# Changing a minibinder against a *Clostridium tertium* acetyltransferase

A lone phenylalanine, set in a loop just beyond the first strand, marks the binding site on ribosomal-protein-serine acetyltransferase from *Clostridium tertium*. The site also includes that strand and a helical surface where charged residues surround a leucine. All structures and outcomes described here were predicted by computation, and none was measured.

Target sequence: MKAIIRDFQGEIVGRVNLVDIVKGNFNKAEIGYRIGEEYIGKGYAQKSVKLVLDDAVNKYKLHRVEAGVSPENIASQKVLINNGFRMVGAYKEYIFLNGKWSDSAIFEKVLD

Starting 72-residue minibinder: PPDEYLLRSSDGFVLRLELDDDGNATRLTVFASEEAFESEDDEDSDNYFILDFEPDEDDPFFSLEDFEVIRR

The two are predicted to dock like this:
């Protein structure tokens, strides 16, 4: 699942996706999202993540959703925590972004 | 013409789900309440946002299972 998030005027404010869906004994997926800097703090990410988690349970019958966020991105971490995720740790140099390897804070939510 | 559903969540959100001719979800309009939905046509109705689904899936992007269908 991938979606573009727009405000009421049709302006693109961000994106949300549910990817890397693995059925079977893990029964999990990864959620990703990004909100444009000028739209942060308006609840777009939090509400979008909630709706994607509902779909993860109801459509995909998933047991777990995971997310990786920059350790420095406190706003994104708060969105995950407010949606019931917990931090499980961090990977060093996990993702190549902007010409370098960057750390990733790893979050999970067990769904029911 | 594209089909749509008007849905109510248990949290009180009102959702307008739009479908293409193949039954795939294309757009979800998310209203914070029934009051926000009823004011959609007002000049400064910023009480909703939109999820535009990308068309690269073989199934609907959105499940109706936990929603009450209100009208069409």
């Amino acid at each position: 699942m991938k979606a573009i998030i727009r405000d009421f005027q049709g302006e693109i404010v961000g994106r949300v996706n549910l990817v890397d869906i693995v059925k079977g004994n893990f029964n999990k997926a990864e959620i990703g999202y990004r909100i444009g800097e000028e739209y942060i703090g308006k609840g777009y990410a939090q509400k979008s993540v909630k709706l994607v988690l509902d779909d993860a349970v109801n459509k995909y019958k998933l047991h777990r959703v995971e997310a990786g966020v920059s350790p420095e991105n406190i706003a994104s971490q708060k969105v995950l925590i407010n949606n019931g995720f917990r931090m499980v740790g961090a990977y060093k140099e996990y993702i190549f972004l902007n010409g370098k390897w960057s750390d990733s804070a790893i979050f999970e939510k067990v769904l029911d | 013409p594209p089909d749509e559903y008007l849905l109510r969540s248990s949290d009180g959100f009102v959702l307008r789900l739009e479908l293409d001719d193949d039954g795939n979800a294309t757009r979800l309009t998310v209203f914070a309440s029934e009051e926000a939905f009823e004011s959609e046509d007002d000049e400064d109705s910023d009480n909703y946002f939109i999820l535009d689904f990308e068309p690269d899936e073989d199934d609907p992007f959105f499940s109706l299972e936990d929603f009450e269908v209100i009208r069409r």

In the starting model, binder residues 50, 52 and 54, in and just beyond strand 4, formed backbone hydrogen bonds with target Arg6, Ile4 and Lys2. The following binder loop lay against target Asn58 and Lys59. Each trial modified the baseline, meaning the best design so far.

## Trial 1: I50Y

I50Y was expected to leave binding about as it was. In strand 4, tyrosine kept isoleucine's backbone hydrogen bond to target Arg6 and added packing against Arg6, Asp7 and Phe8. The extra contact brought no clear benefit, and the baseline stood.

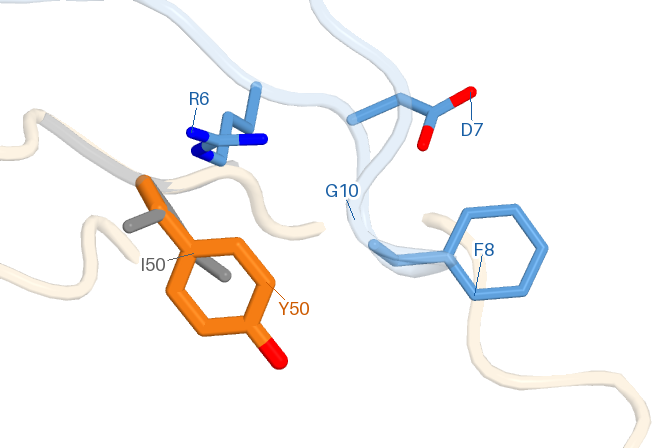
I50Y is shown with the old side chain in gray, the new in orange, and target Arg6, Asp7, Phe8 and Gly10 in blue. Throughout, dashed lines are the polar contacts of just the one model drawn; the discussion ignores those that don't recur across predictions.

## Trial 2: F62P+D66E

With F62P+D66E in place, predicted binding was weaker than the baseline's. In the binder loop, Phe62 had grazed the target helix and Asp66 had hydrogen-bonded to target Asn58. The variant could not be placed reliably, leaving its contacts unknown. Proline may have distorted the loop, but neither change was tested alone.

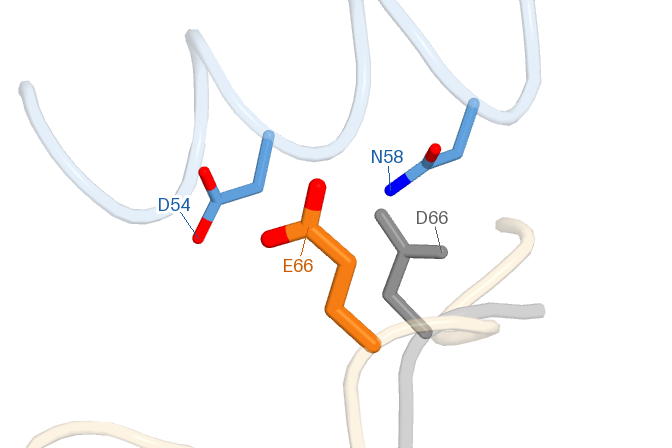
D66E is shown with target Asp54 and Asn58.

## Trial 3: I50Y+F67Y

Under I50Y+F67Y, the modelled interface became stronger, and both changes entered the baseline. Binder Tyr50 repeated its earlier contacts. At loop position 67, where phenylalanine had made no steady contact, tyrosine hydrogen-bonded to target Asp54. Since I50Y alone had been neutral, the added hydroxyl at 67 probably made the difference, although it may have needed Tyr50 as well.

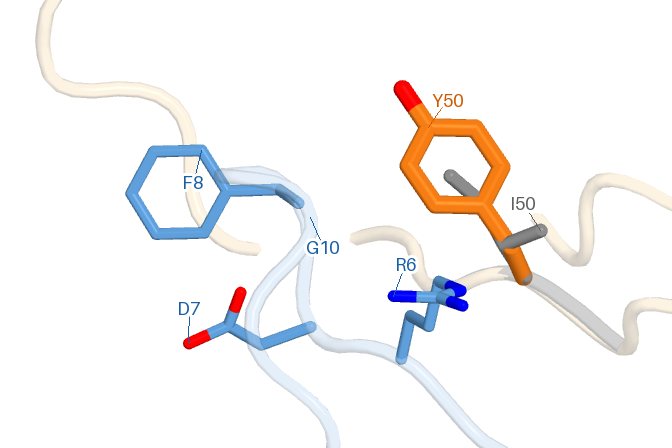
I50Y is shown with target Arg6, Asp7, Phe8 and Gly10.

## Trial 4: S45M+S63H

After S45M+S63H, predicted affinity worsened. Both changes lay in binder loops. Met45 rested against target Phe8, which serine had only brushed. His63 still touched target Lys59 but lost serine's backbone hydrogen bond to Asp55 and its packing against Asn58, losses that may have outweighed any gain from methionine.

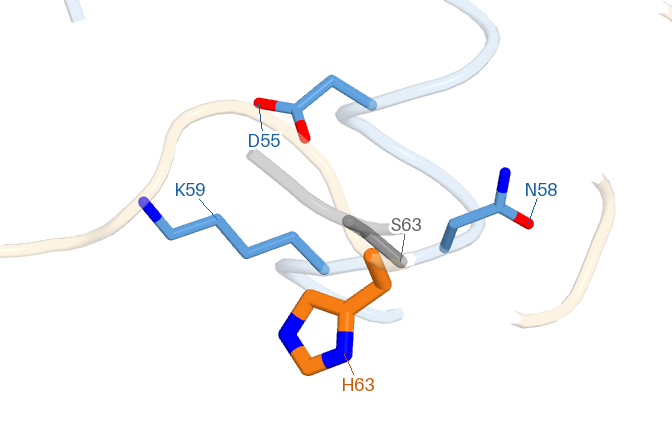
S63H is shown with target Asp55, Asn58 and Lys59.

## Trial 5: A32Y+F53L

The A32Y+F53L variant was predicted to bind about as well as the baseline and was not kept. In a binder loop, Tyr32 reached further than alanine, lying against target Lys47 and hydrogen-bonding to the Lys42 backbone. In strand 4, Leu53 gave up most of phenylalanine's contact with target Met1 and Ala3. Gain and loss may have cancelled.

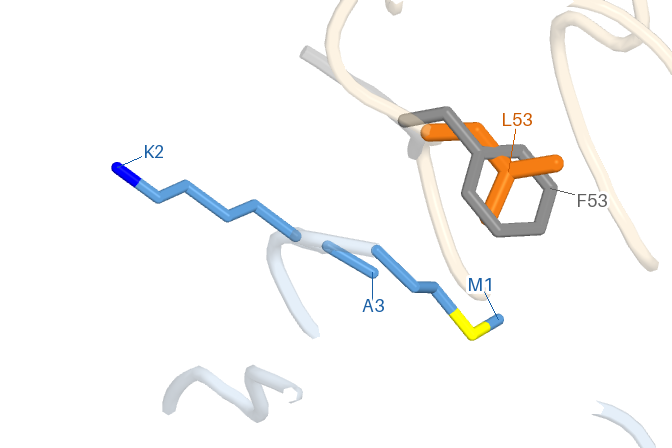
F53L is shown with target Met1, Lys2 and Ala3.

## Trial 6: L15E+Y67A

For L15E+Y67A, the prediction was reduced binding. Glu15 in binder strand 2 still met target Leu51, but brought a charge to a formerly nonpolar contact. Alanine at 67 removed the hydrogen bond to target Asp54, and nearby loop contacts with Asn58 and Lys59 also disappeared. Either change could have been responsible.

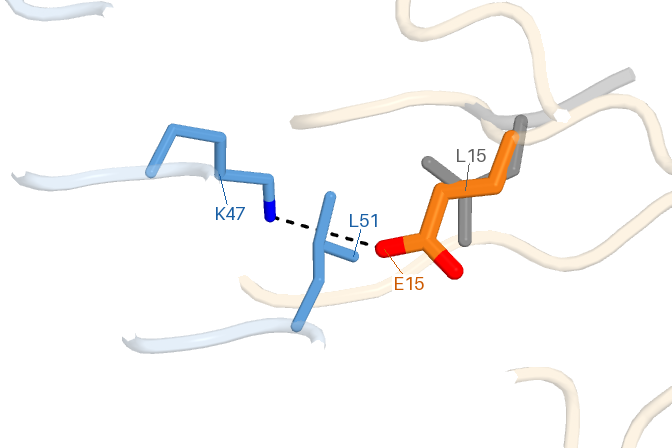
L15E is shown with target Lys47 and Leu51.

## Trial 7: E65S

E65S was expected to leave binding much the same and was not adopted. This loop position lost its salt bridge to target Lys61 and most of its contact with Asn58. Either those interactions contributed little, or new ones, such as binder Phe61 against target Met1, compensated.

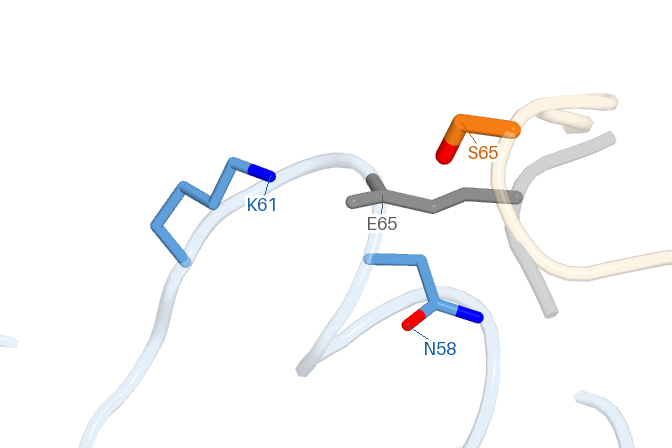
E65S is shown with target Asn58 and Lys61.

## Trial 8: V30S

With V30S in place, computed binding was weaker than the baseline's. Serine in strand 3 still touched target Leu51, but a small polar side chain probably suited that leucine less well than valine had. Binder Tyr50 also lost its packing against target Asp7 and Phe8.

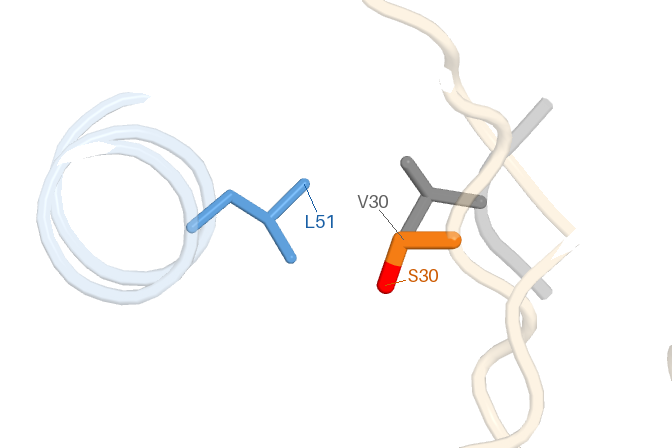
V30S is shown with target Leu51.

## Trial 9: D66G

Under D66G, the predicted interface became stronger, and the change joined the baseline. Aspartate had rested against target Asn58, which glycine scarcely reached, so the contacts did not explain the gain. Glycine may have relaxed the loop backbone or removed an unfavorable charge near the target's aspartates.

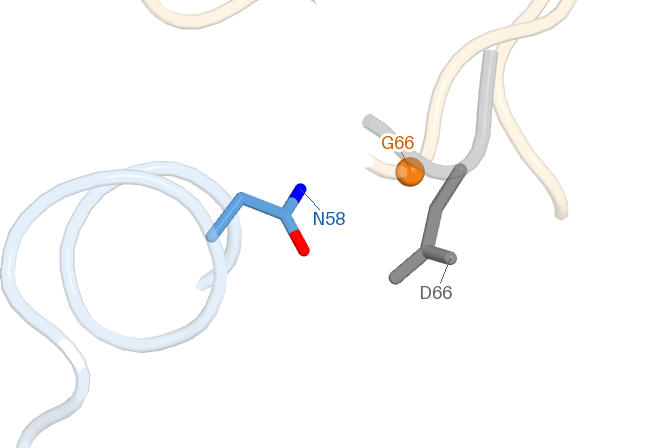
D66G is shown with target Asn58.

## Trial 10: F49L+E65Q

After F49L+E65Q, predicted affinity worsened sharply. In strand 4, leucine kept phenylalanine's contacts with target Tyr44 and Lys47 but lost Ile5. Binder Gln65 replaced the salt bridge to target Lys61 with a hydrogen bond, and binder Asp11 switched from target Lys50 to Lys47. Because E65S had been tolerated, the lost ring was the likelier cause, though it was not tested separately.

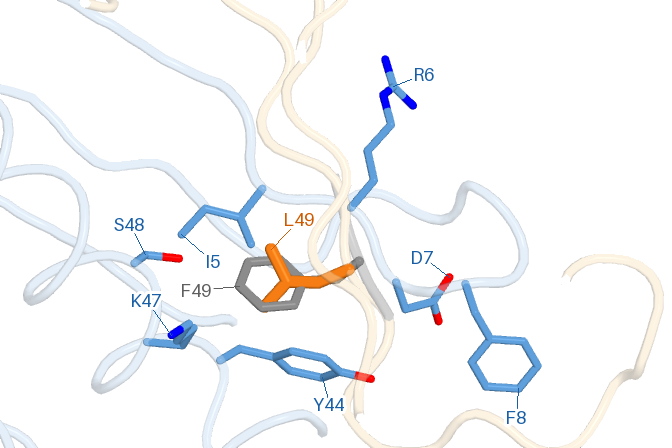
F49L is shown with target residues including Ile5, Tyr44 and Lys47.

## Trial 11: P60Y

The P60Y variant was predicted to be a worse binder than the baseline. Tyrosine lay against target Met1, Asp55 and Lys59 and hydrogen-bonded to Asp55. However, proline's backbone hydrogen bond to Lys59 vanished, as did binder Tyr50's packing against target Asp7 and Phe8. Proline's rigidity may have held the loop in a useful shape.

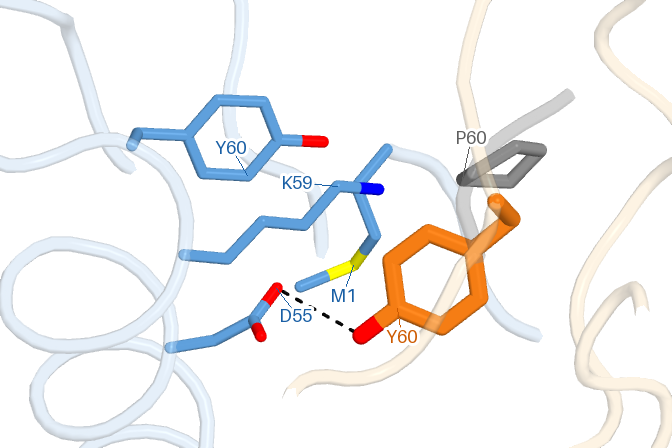
P60Y is shown with target Met1, Asp55, Lys59 and Tyr60.

## Trial 12: F37L

For F37L, the prediction was essentially unchanged binding, and the baseline stood. Neither side chain at this position in binder helix 1 made steady contact with the target, which probably explains the indifference.

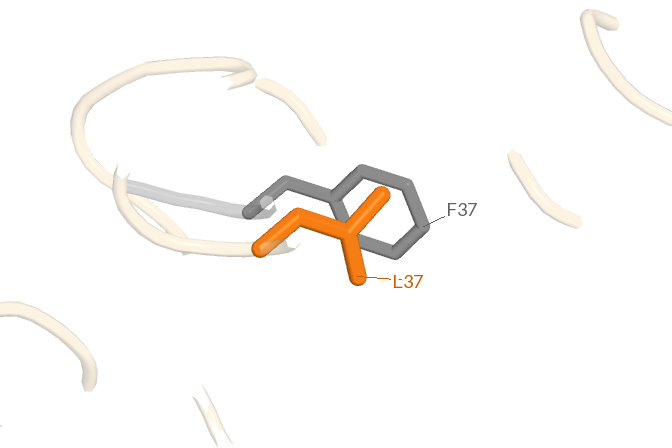
F37L is shown with no target residue close enough to draw.

## Trial 13: E54A+Y67R

E54A+Y67R was expected to weaken binding. Binder Ala54, just past strand 4, preserved the backbone pairing with target Lys2 but lost the salt bridge to Arg15. Binder Tyr67 by now only skimmed the target, whereas arginine formed a salt bridge with target Asp55. Binder Asp11 meanwhile lost its bridge to target Lys50, so the new charge pair may not have repaid the losses.

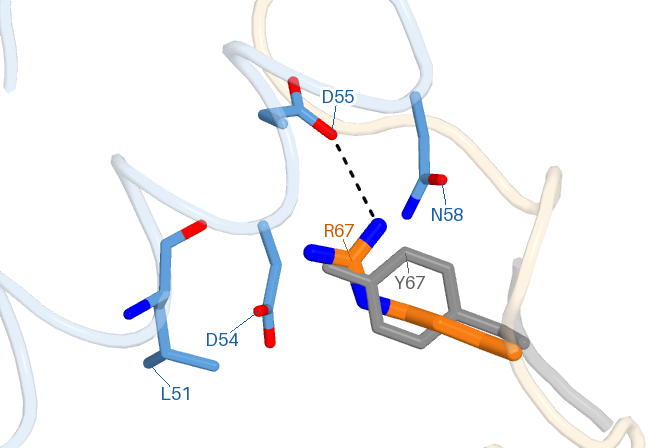
Y67R is shown with target Leu51, Asp54, Asp55 and Asn58.

## Trial 14: L15Y+V30M

With L15Y+V30M in place, modelled binding was far weaker than the baseline's. Both original strand residues had touched target Leu51. Tyrosine still did, but methionine met target Lys47 instead, and binder Asp46 lost contact with target Phe8. The larger pair may have crowded a closely fitted patch.

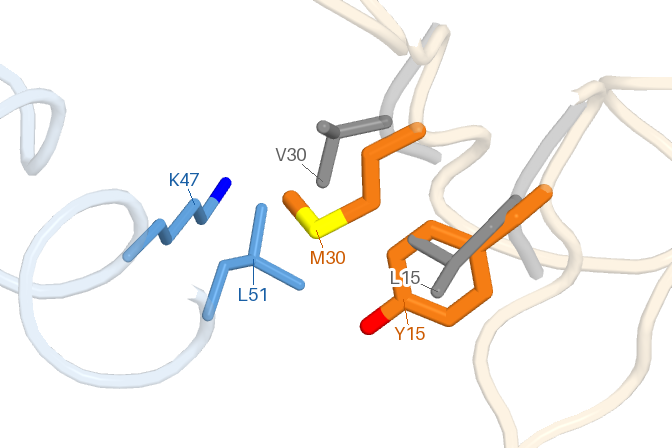
L15Y+V30M is shown with target Lys47 and Leu51.

## Trial 15: L15T

Under L15T, the computed interface became weaker. The shorter, more polar threonine hardly reached target Leu51. New hydrogen bonds from binder Ser10 to target Lys50 and Asp54 apparently could not replace leucine's hydrophobic packing.

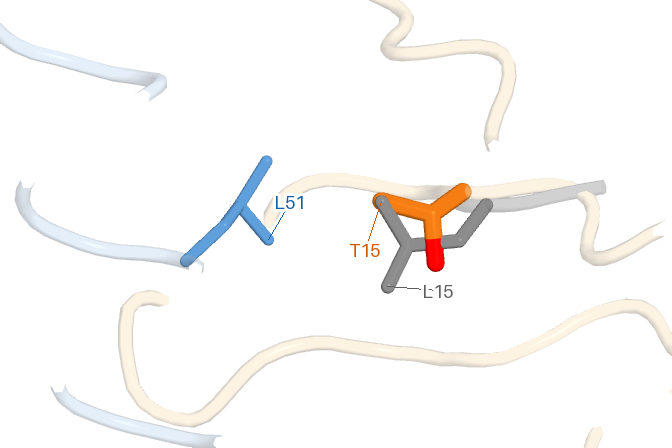
L15T is shown with target Leu51.

## Trial 16: D52N

After D52N, predicted affinity worsened. Asparagine kept the strand 4 backbone bond to target Ile4, but the salt bridge to Arg6 became a hydrogen bond. Binder Tyr50 also shifted from target Asp7 and Phe8 to Gly10. As aspartate and asparagine are similar in shape, the charge probably mattered.

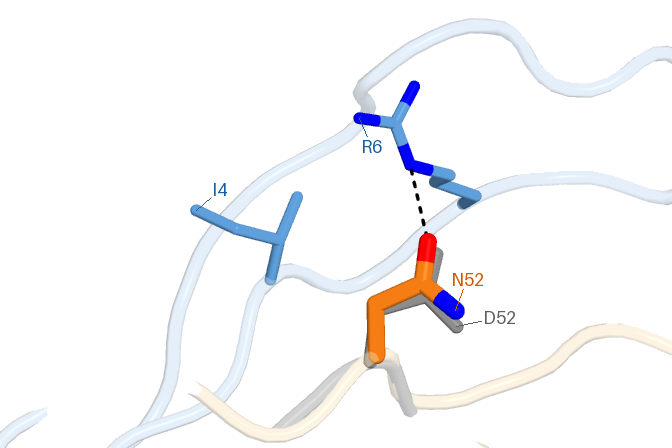
D52N is shown with target Ile4 and Arg6.

## Trial 17: F13Y

The F13Y variant was predicted to be about as good a binder as the baseline and was not retained. In strand 2, tyrosine kept phenylalanine's contact with target Lys47 but lost Leu51, suggesting that either ring could serve here.

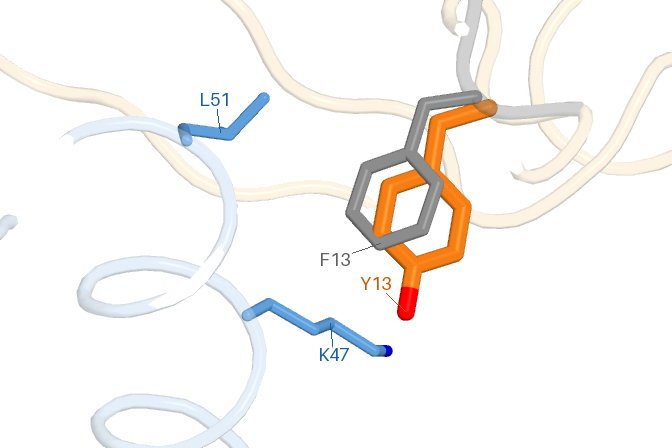
F13Y is shown with target Lys47 and Leu51.

## Trial 18: S33D

For S33D, the prediction was enhanced binding, and the change was kept. Neither residue at this loop position touched the target steadily, although binder Phe13 gained contact with target Lys50. The cause remained unclear; a shift in the loop or longer-range attraction to the target's lysines was possible.

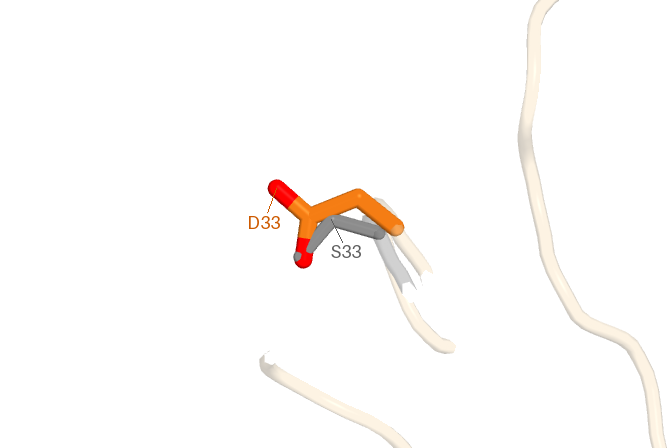
S33D is shown with no target residue close enough to draw.

## The final design: S33D+I50Y+D66G+F67Y

The best design came from trial 18. It was predicted to bind far better than the starting minibinder, with a confidently modelled interface.

Final sequence: PPDEYLLRSSDGFVLRLELDDDGNATRLTVFADEEAFESEDDEDSDNYFYLDFEPDEDDPFFSLEGYEVIRR

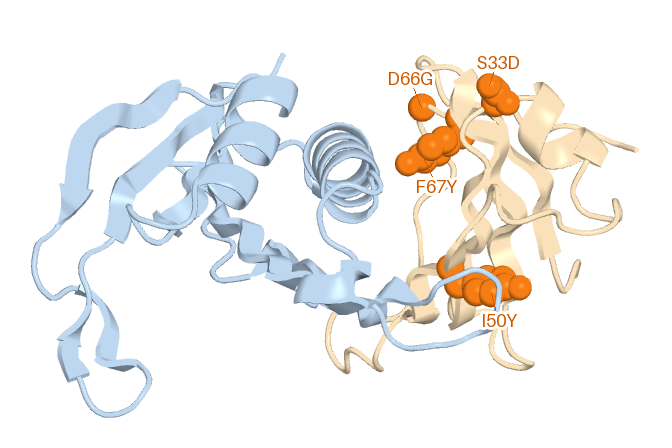
The final complex is shown with the target in pale blue, the binder in pale orange and the changed side chains as orange spheres.

## What this target wants from a binder

The predictions favored a binder strand paired with the target's first strand through positions 50, 52 and 54. Along it, they favored a negative charge at 52 facing target Arg6 and, less certainly, phenylalanine at 49 spanning target Ile5, Tyr44 and Lys47. Target Leu51 was best served by moderately sized hydrophobic side chains, binder Leu15 and Val30, with an aromatic ring nearby at 13.

In the binder loops, the predictions favored Pro60, Gly66 and Asp33, along with Tyr67 when Tyr50 was present in the strand. Binder Asp11, Asp59 and Glu65 paired with target lysines, although Glu65 was replaceable.

They disfavored polar residues at binder positions 15 and 30, enlarging both together, and neutralizing Asp52. Added contacts alone were a poor guide: tyrosine at 60 touched more of the target yet lowered predicted affinity, while glycine at 66 touched less and raised it.